# Fitting a nanobody to a YbaB/EbfC family protein

This site posed a problem of mixed chemistry: helices bearing leucine and methionine lay beside a polar, charged loop. A binder had to cover greasy side chains without stranding polar groups away from water. The target was a YbaB/EbfC family nucleoid-associated protein from candidate-phyla bacteria, and the binder was a nanobody. All structures and changes in binding were computed, not measured.

Target sequence: MLNQAKTLYELKKIQSALSKEVIEVETGDGAVKVQINGEQKIKKISLDPDKIDVNDLGKVEKWLESAITQAITRSQQVAAEKMKSVAGGLGIPGL

Starting nanobody: DVQLVESGGGLVQPGGSLRLSCAASESLEDLGVMAWYRQGPGEQRELVAVIFSAGVTVYADSVKGRFTISRDNAKNMVYLLMSNLRPEDTAVYYCNRLGAEPWGQGTQVTVSS

Computed backbone of the complex, before any changes:
């Protein structure tokens, strides 16, 4: 019988680790920075006013789209890595 | 406090299907990992399925291949699609954050011929 209490403990440990991951992506040579954690929660978006032309918001929107897309991809990669390291020790099904 | 409201239960014949829903009072992005539990008559509550924010899923061996957990973050909803139901799946089903208080009222699923 696989111990459900042990499985729950390891899942909570994985969740805690993912919550604490800090991932930062930037576009536009630092004009846009996005911070996301391993649970795909965006923590901060920063715009550098010295690198932004308010008369060309379309460019800023494209930089944001790119940064957010990259941040999501990086978050997914971090989550996959964390699950592999624990699953290898516990054999967590459903991956 | 987070409020989780389960629905979609009912009486179904063996081999049938049901889709359970869970409405959350807070953003699923803030809640993180979501799970379904169930409690059969005279039994302890047991973990059935888990879904992480990135979409990774984990299932109990007893339901693997028959149940599918999913989430819709835009609607703050978690779902459990149950297929090929068996009498042993009869239970009250609960949506939860990996065992955290408080628990909802659950939704009754009864599989009977």
């Amino acid at each position: 019988m696989l111990n459900q209490a042990k499985t729950l403990y390891e899942l909570k440990k994985i969740q805690s680790a993912l919550s604490k991951e800090v991932i930062e992506v930037e576009t536009g040579d630092g004009a846009v920075k996005v911070q996301i954690n391993g649970e795909q929660k965006i923590k901060k978006i920063s715009l550098d006013p010295d690198k932004i032309d308010v008369n060309d918001l379309g460019k800023v929107e494209k930089w944001l789209e790119s940064a957010i897309t990259q941040a999501i991809t990086r978050s997914q990669q971090v989550a996959a890595e964390k699950m592999k390291s624990v699953a290898g020790g516990l054999g967590i099904p459903g991956l | 406090d987070v409020q989780l409201v389960e629905s979609g239960g009912g009486l179904v014949q063996p081999g049938g299907s049901l889709r359970l829903s869970c409405a959350a009072s807070e953003s699923l992005e803030d809640l993180g990992v979501m799970a379904w539990y169930r409690q059969g008559p005279g039994e302890q509550r047991e973990l059935v399925a888990v879904i992480f924010s990135a979409g990774v899923t984990v299932y109990a061996d007893s339901v693997k291949g028959r149940f599918t957990i999913s989430r819709d973050n835009a609607k703050n909803m978690v779902y459990l699609l149950m297929s090929n139901l068996r009498p042993e799946d009869t239970a009250v089903y609960y949506c939860n954050r990996l065992g955290a208080e408080p628990w909802g009222q659950g939704t009754q699923v009864t599989v009977s011929s």

Numbering ran sequentially along each chain, with no antibody scheme. Every substitution was in the nanobody, whose binding loops are CDR1, CDR2 and CDR3.

## 1. Position 52

With leucine in place of Phe52 in CDR2, predicted affinity decreased. The phenylalanine had rested against the target's Leu11, Ile14, Leu18 and Met83, whereas the mutant could not be placed reliably. The smaller leucine may have covered too little of this hydrophobic patch.

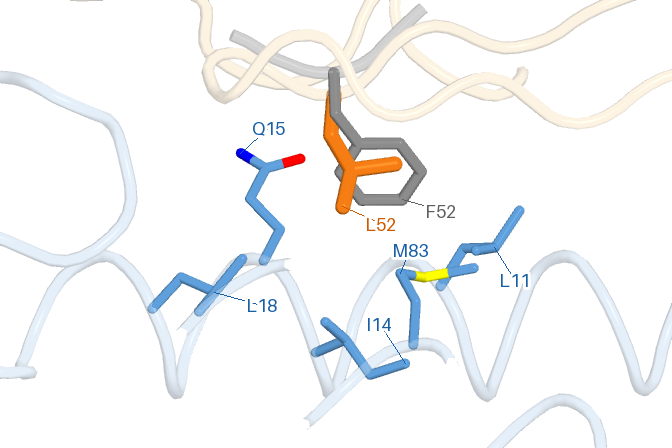
Leucine in place of Phe52 near Leu11, Ile14, Leu18 and Met83, with the old side chain gray, the new one orange and target residues blue. Only one of the repeated predictions is pictured each time, with dashes for its possible hydrogen bonds; the text follows the consensus of the predictions, so the two can differ.

## 2. Position 53

Proline in place of Ser53 in CDR2 was superior by the score. Both residues touched Glu39 in the target's loop, but the binder's Val33 gained a backbone hydrogen bond to target Gln15. Proline restricts the backbone and may have held CDR2 in a favorable shape. This mutant became the best design so far.

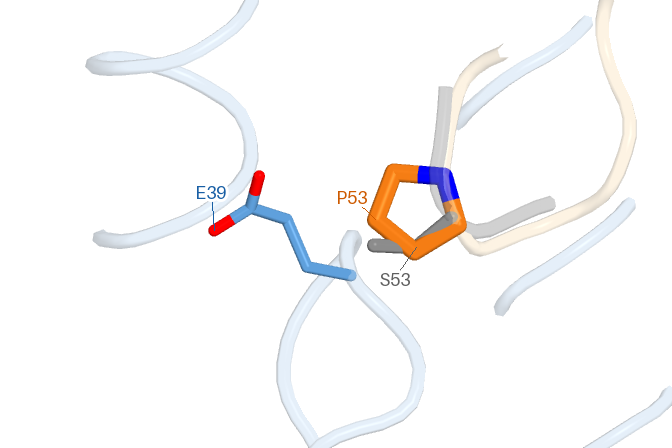
Proline in place of Ser53, beside target Glu39.

## 3. Position 53

Predicted affinity decreased sharply with valine in place of Pro53. Valine still met target Glu39, but the Val33 hydrogen bond vanished, as did the contacts of binder Ala54 with target Gln40 and Gln76. Since serine, proline and valine all reached Glu39, proline's advantage probably lay in positioning its neighbors. Proline stayed.

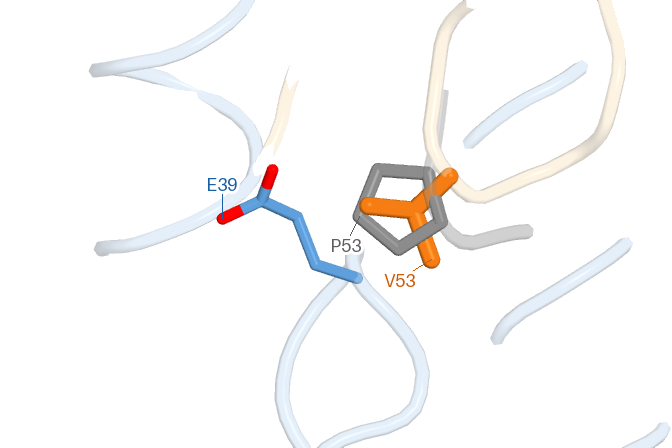
Valine in place of Pro53, beside target Glu39.

## 4. Position 52

Methionine in place of Phe52 proved far inferior by the score. It kept the target's Ile14 and Met83 but lost Leu11 and Leu18, and a new contact between binder Lys64 and target Gly94 did not compensate. A flexible chain apparently substituted poorly for the broad ring here.

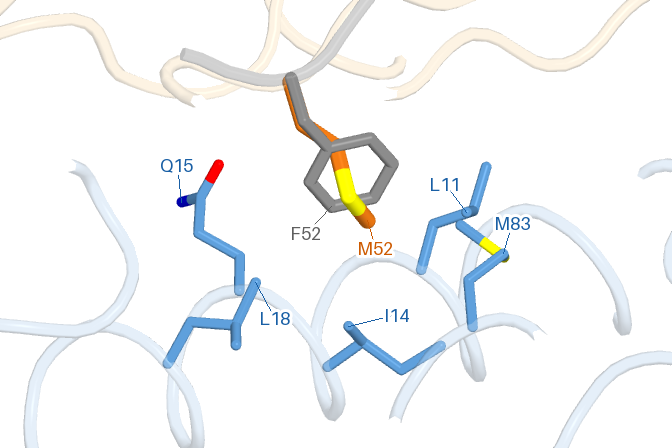
Methionine in place of Phe52, near target Leu11, Ile14, Leu18 and Met83.

## 5. Positions 54, 58 and 59

This CDR2 mutant had proline in place of Ala54, proline in place of Val58 and tryptophan in place of Tyr59, and predicted affinity decreased greatly. Pro54 gained a backbone hydrogen bond to target Gln40 and traded Gln76 for Ala79. Pro58 lost valine's contact with target Leu95, while Trp59 reached Ile92, where tyrosine had had no steady partner. The whole nanobody shifted, and no single substitution could be blamed.

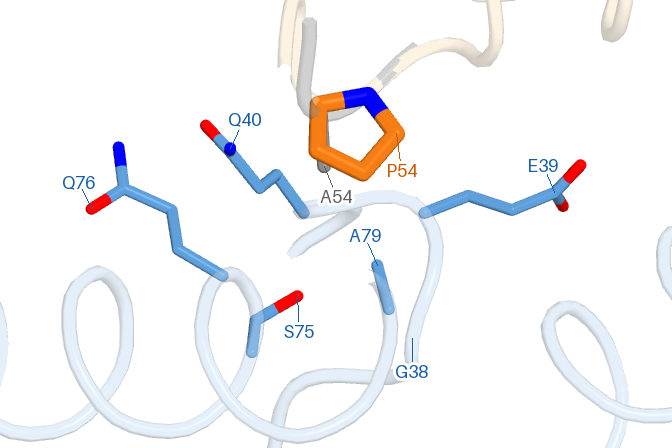
Proline in place of Ala54, near target Glu39, Gln40, Gln76 and Ala79.

## 6. Positions 52 and 58

With leucine in place of Phe52 and methionine in place of Val58, predicted affinity increased. Leu52 retained only Met83 of the ring's target partners, but Met58 extended beyond valine's Leu95 to Leu11 and Leu90. The binder's framework also gained contacts with target Gln4, through Leu47 and a backbone hydrogen bond from Arg45. The longer methionine may have made up for the smaller leucine by taking over Leu11. Both substitutions were carried forward.

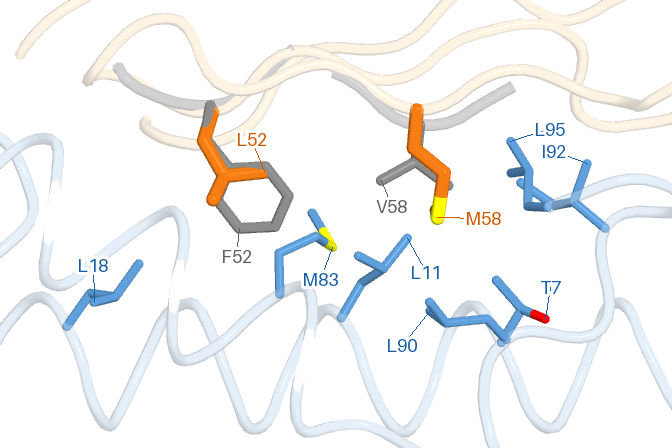
Leucine in place of Phe52 and methionine in place of Val58, near target Leu11, Met83, Leu90 and Leu95.

## 7. Positions 33, 59 and 98

Lysine in place of Val33 (CDR1), glutamine in place of Tyr59 and valine in place of Leu98 (CDR3) made a mutant far inferior by the score. No dependable binding arrangement emerged. Val33 had met target Gln15, Leu98 had lain against Leu8, Leu11 and Lys12, and Tyr59 had only grazed Leu95. Added charge near the target's Lys12 or reduced leucine coverage could each have hurt.

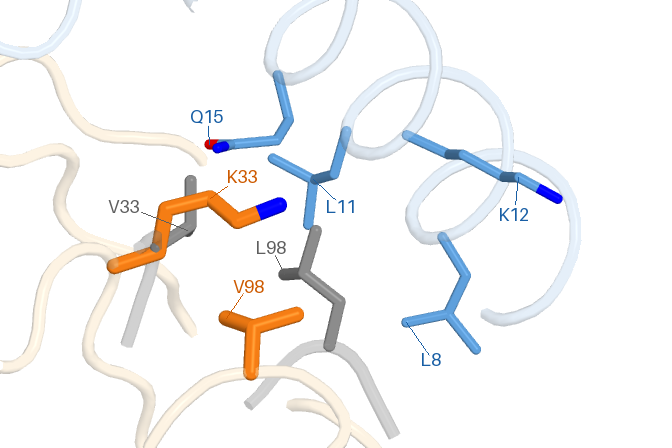
Valine in place of Leu98 and lysine in place of Val33, near target Leu8, Leu11, Lys12 and Gln15.

## 8. Position 58

Predicted affinity decreased with valine in place of Met58. Valine touched the target's Met83 and Leu95 but missed Leu11 and Leu90, and the recently gained framework contacts with Gln4 disappeared. This reversal isolated methionine's contribution: alongside Leu52, the longer side chain was preferred, probably for its reach. Met58 stayed.

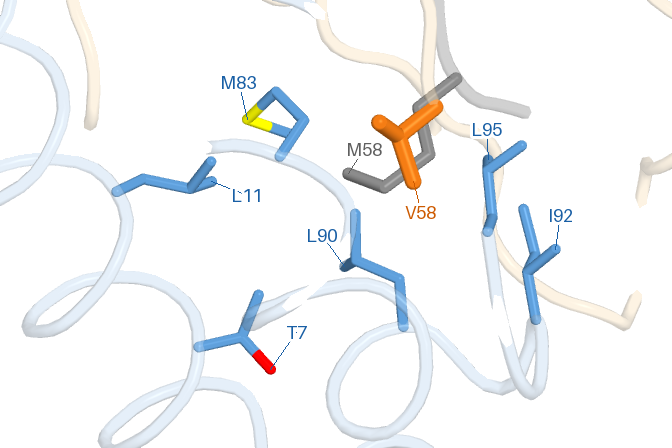
Valine in place of Met58, near target Leu11, Met83, Leu90 and Leu95.

## 9. Positions 33, 58 and 98

Isoleucine in place of Val33, glutamate in place of Met58 and asparagine in place of Leu98 were together inferior by the score. Ile33 preserved the contacts with target Gln15 and added Leu11. However, Glu58 touched only target Met83, Asn98 kept only Leu11, and binder Ala54 lost Gln76. Putting polar groups against hydrophobic surface was a plausible cost.

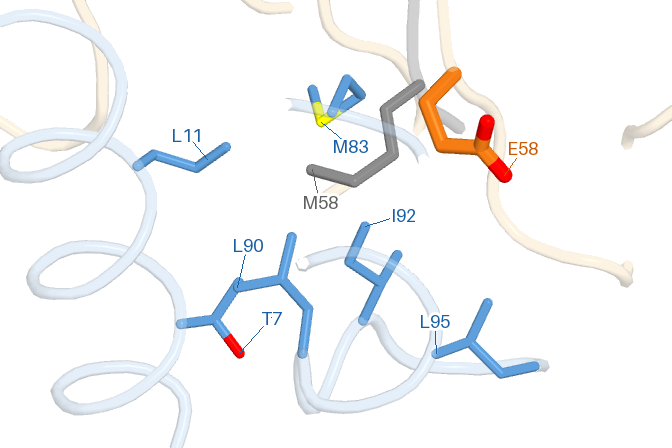
Glutamate in place of Met58, near target Leu11, Met83, Leu90 and Leu95.

## 10. Positions 32 and 98

Glutamine in place of Gly32 (CDR1), paired with tyrosine in place of Leu98, decreased predicted affinity steeply. The mutant had no trustworthy modelled position. Gly32 had just brushed target Gln15 and Glu39, and Leu98 had already reached the target's first helix, so either larger residue might have caused crowding.

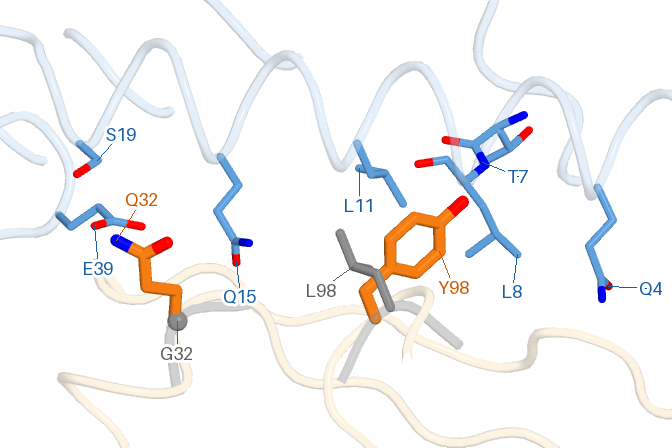
Tyrosine in place of Leu98 and glutamine in place of Gly32, laid onto the earlier pose near target Leu8, Leu11, Gln15 and Glu39.

## 11. Positions 50 and 98

The mutant with methionine in place of Val50 (CDR2) and phenylalanine in place of Leu98 was much inferior by the score. Its placement was uncertain. Both original residues had touched target Leu11, and enlarging them together may have overfilled the space around it.

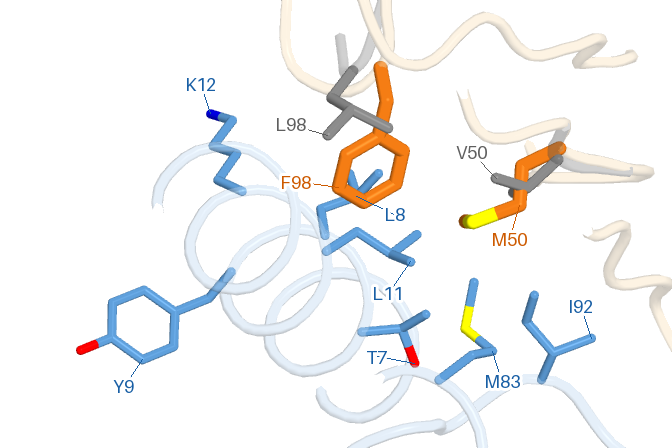
Phenylalanine in place of Leu98 and methionine in place of Val50, laid onto the earlier pose near target Leu8, Leu11 and Lys12.

## 12. Positions 54 and 98

Lysine in place of Ala54, with tyrosine in place of Leu98, brought a large decrease in predicted affinity. No reliable complex was found. Alanine had nestled against target Gln40 and Gln76, where a long, charged chain might not fit, although the tyrosine could equally have been responsible.

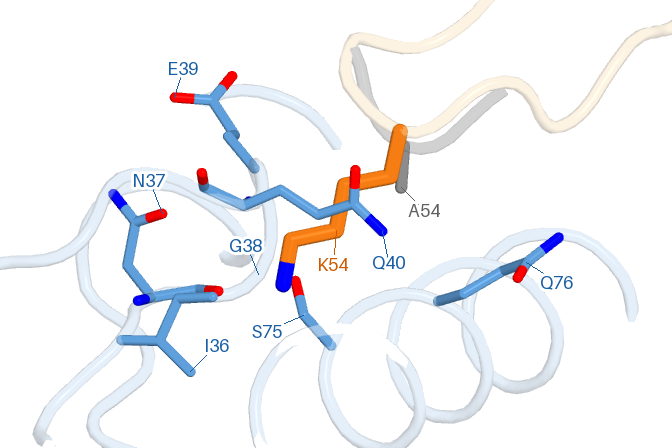
Lysine in place of Ala54, laid onto the earlier pose near target Glu39, Gln40 and Gln76.

## 13. Positions 53 and 98

With glycine in place of Pro53 and phenylalanine in place of Leu98, the mutant was far inferior by the score. It found no convincing fit. Glycine may have loosened the loop beside target Glu39. An aromatic ring at 98 had repeatedly accompanied large losses, suggesting limited room, but always with a second substitution.

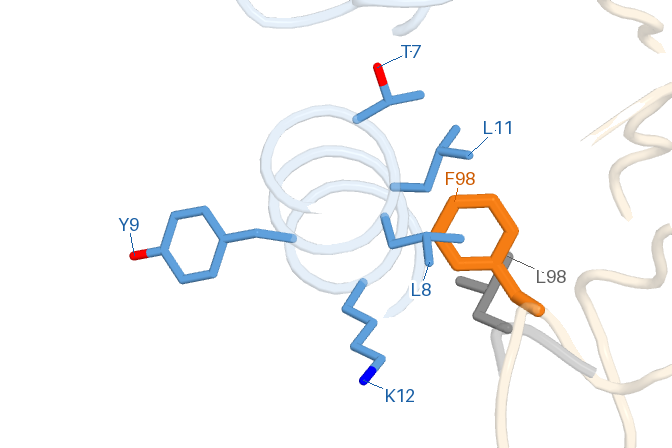
Phenylalanine in place of Leu98, laid onto the earlier pose near target Leu8, Leu11 and Lys12.

## 14. Position 56

Tyrosine in place of Val56 in CDR2 decreased predicted affinity markedly. Valine had sat against the target's Ala79, Ala80 and Met83, while the mutant could not be positioned with confidence. Alanines permit a close approach to a helix, which probably left no room for a ring.

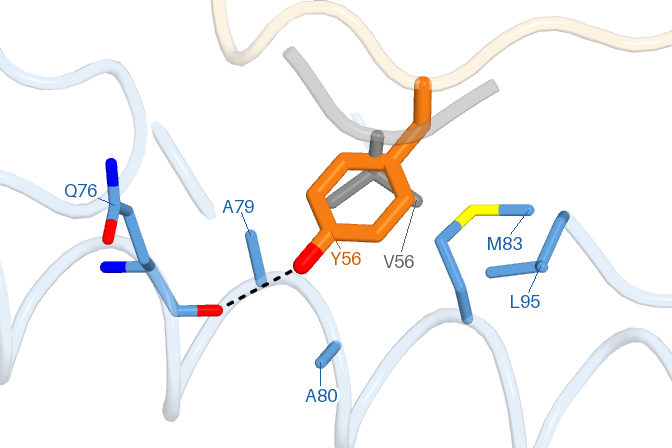
Tyrosine in place of Val56, near target Ala79, Ala80 and Met83.

## 15. Positions 29, 50 and 99

Alanine in place of Glu29 (CDR1), proline in place of Val50 and phenylalanine in place of Gly99 (CDR3) increased predicted affinity. Neither Glu29 nor Gly99 had held a steady contact. Now Ala29 grazed target Lys41, Pro50 kept valine's partner Leu11, and Phe99 lay against Leu8, Tyr9 and Lys12.

Binder Ala54 gained a backbone hydrogen bond to target Gln76. Binder Leu47 moved its side-chain contact from Gln4 to Leu8, while Leu98 lost Leu8 and Arg45 lost its bond to Gln4. The ring's added coverage was a plausible benefit, though untested alone. All three substitutions entered the best design so far.

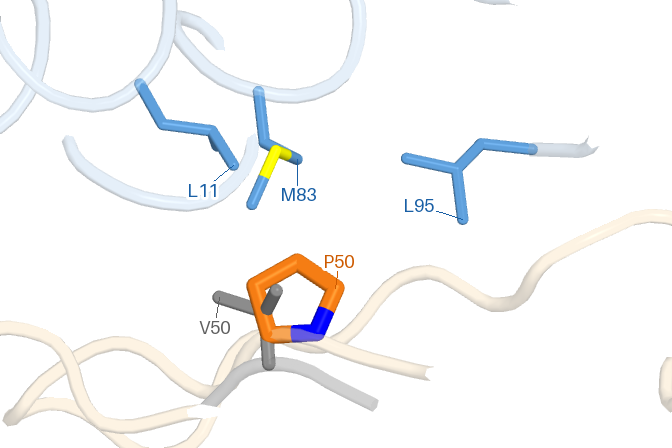
Proline in place of Val50, near target Leu11, Met83 and Leu95.

## 16. Positions 56, 58 and 99

Leucine in place of Val56, phenylalanine in place of Met58 and isoleucine in place of Phe99 gave a mutant far inferior by the score. Leu56 kept valine's target partners. Phe58 added Leu95 to Met83, by then methionine's only partner. Ile99 lost target Tyr9, and binder Ala54 lost its hydrogen bond to Gln76. These modest contact changes did not fully explain so large a drop.

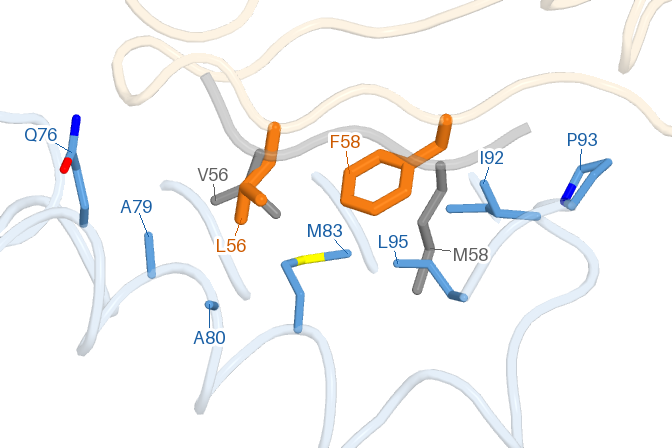
Phenylalanine in place of Met58 and leucine in place of Val56, near target Ala79, Ala80, Met83 and Leu95.

## What the target wanted

Mutant 15 was the best overall, far superior to the start by the score and with a confidently modelled interface. It carried Ala29, Pro50, Leu52, Pro53, Met58 and Phe99.

Final nanobody: DVQLVESGGGLVQPGGSLRLSCAASESLADLGVMAWYRQGPGEQRELVAPILPAGVTMYADSVKGRFTISRDNAKNMVYLLMSNLRPEDTAVYYCNRLFAEPWGQGTQVTVSS

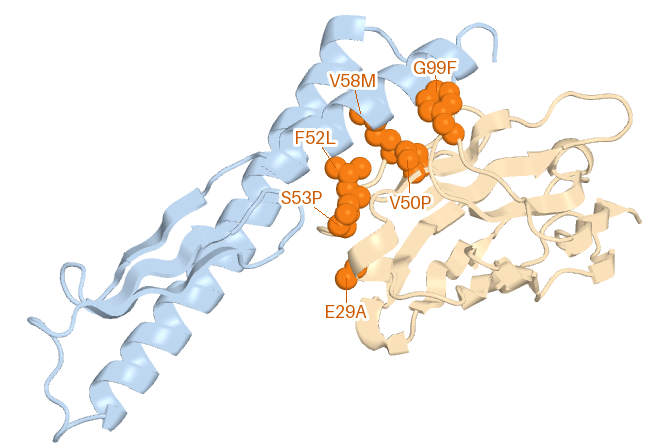
The final complex, with the target pale blue, the binder pale orange and side chains that differ from the start as orange spheres.

The predictions favored hydrophobic coverage of the target's helices. On the first helix, binder Pro50 and Leu98 met Leu11, while aromatic Phe99 spanned Leu8, Tyr9 and Lys12. Around target Met83, they favored compact Val56 and the pairing of Leu52 with a long, flexible Met58.

At the polar edge, they favored rigid Pro53 beside target Glu39 and retained small Ala54 against Gln40 and Gln76. Binder Asp30 kept its salt bridge to Lys41, and Val33 and Leu47 made backbone hydrogen bonds to Gln15 and Gln4.

The predictions argued against valine at 53, tyrosine at 56 and replacing Phe52 on its own with leucine or methionine. Less certainly, because those substitutions came in combinations, they argued against lysine at 33 or 54, polar residues at 58 or 98, and an aromatic ring in place of Leu98.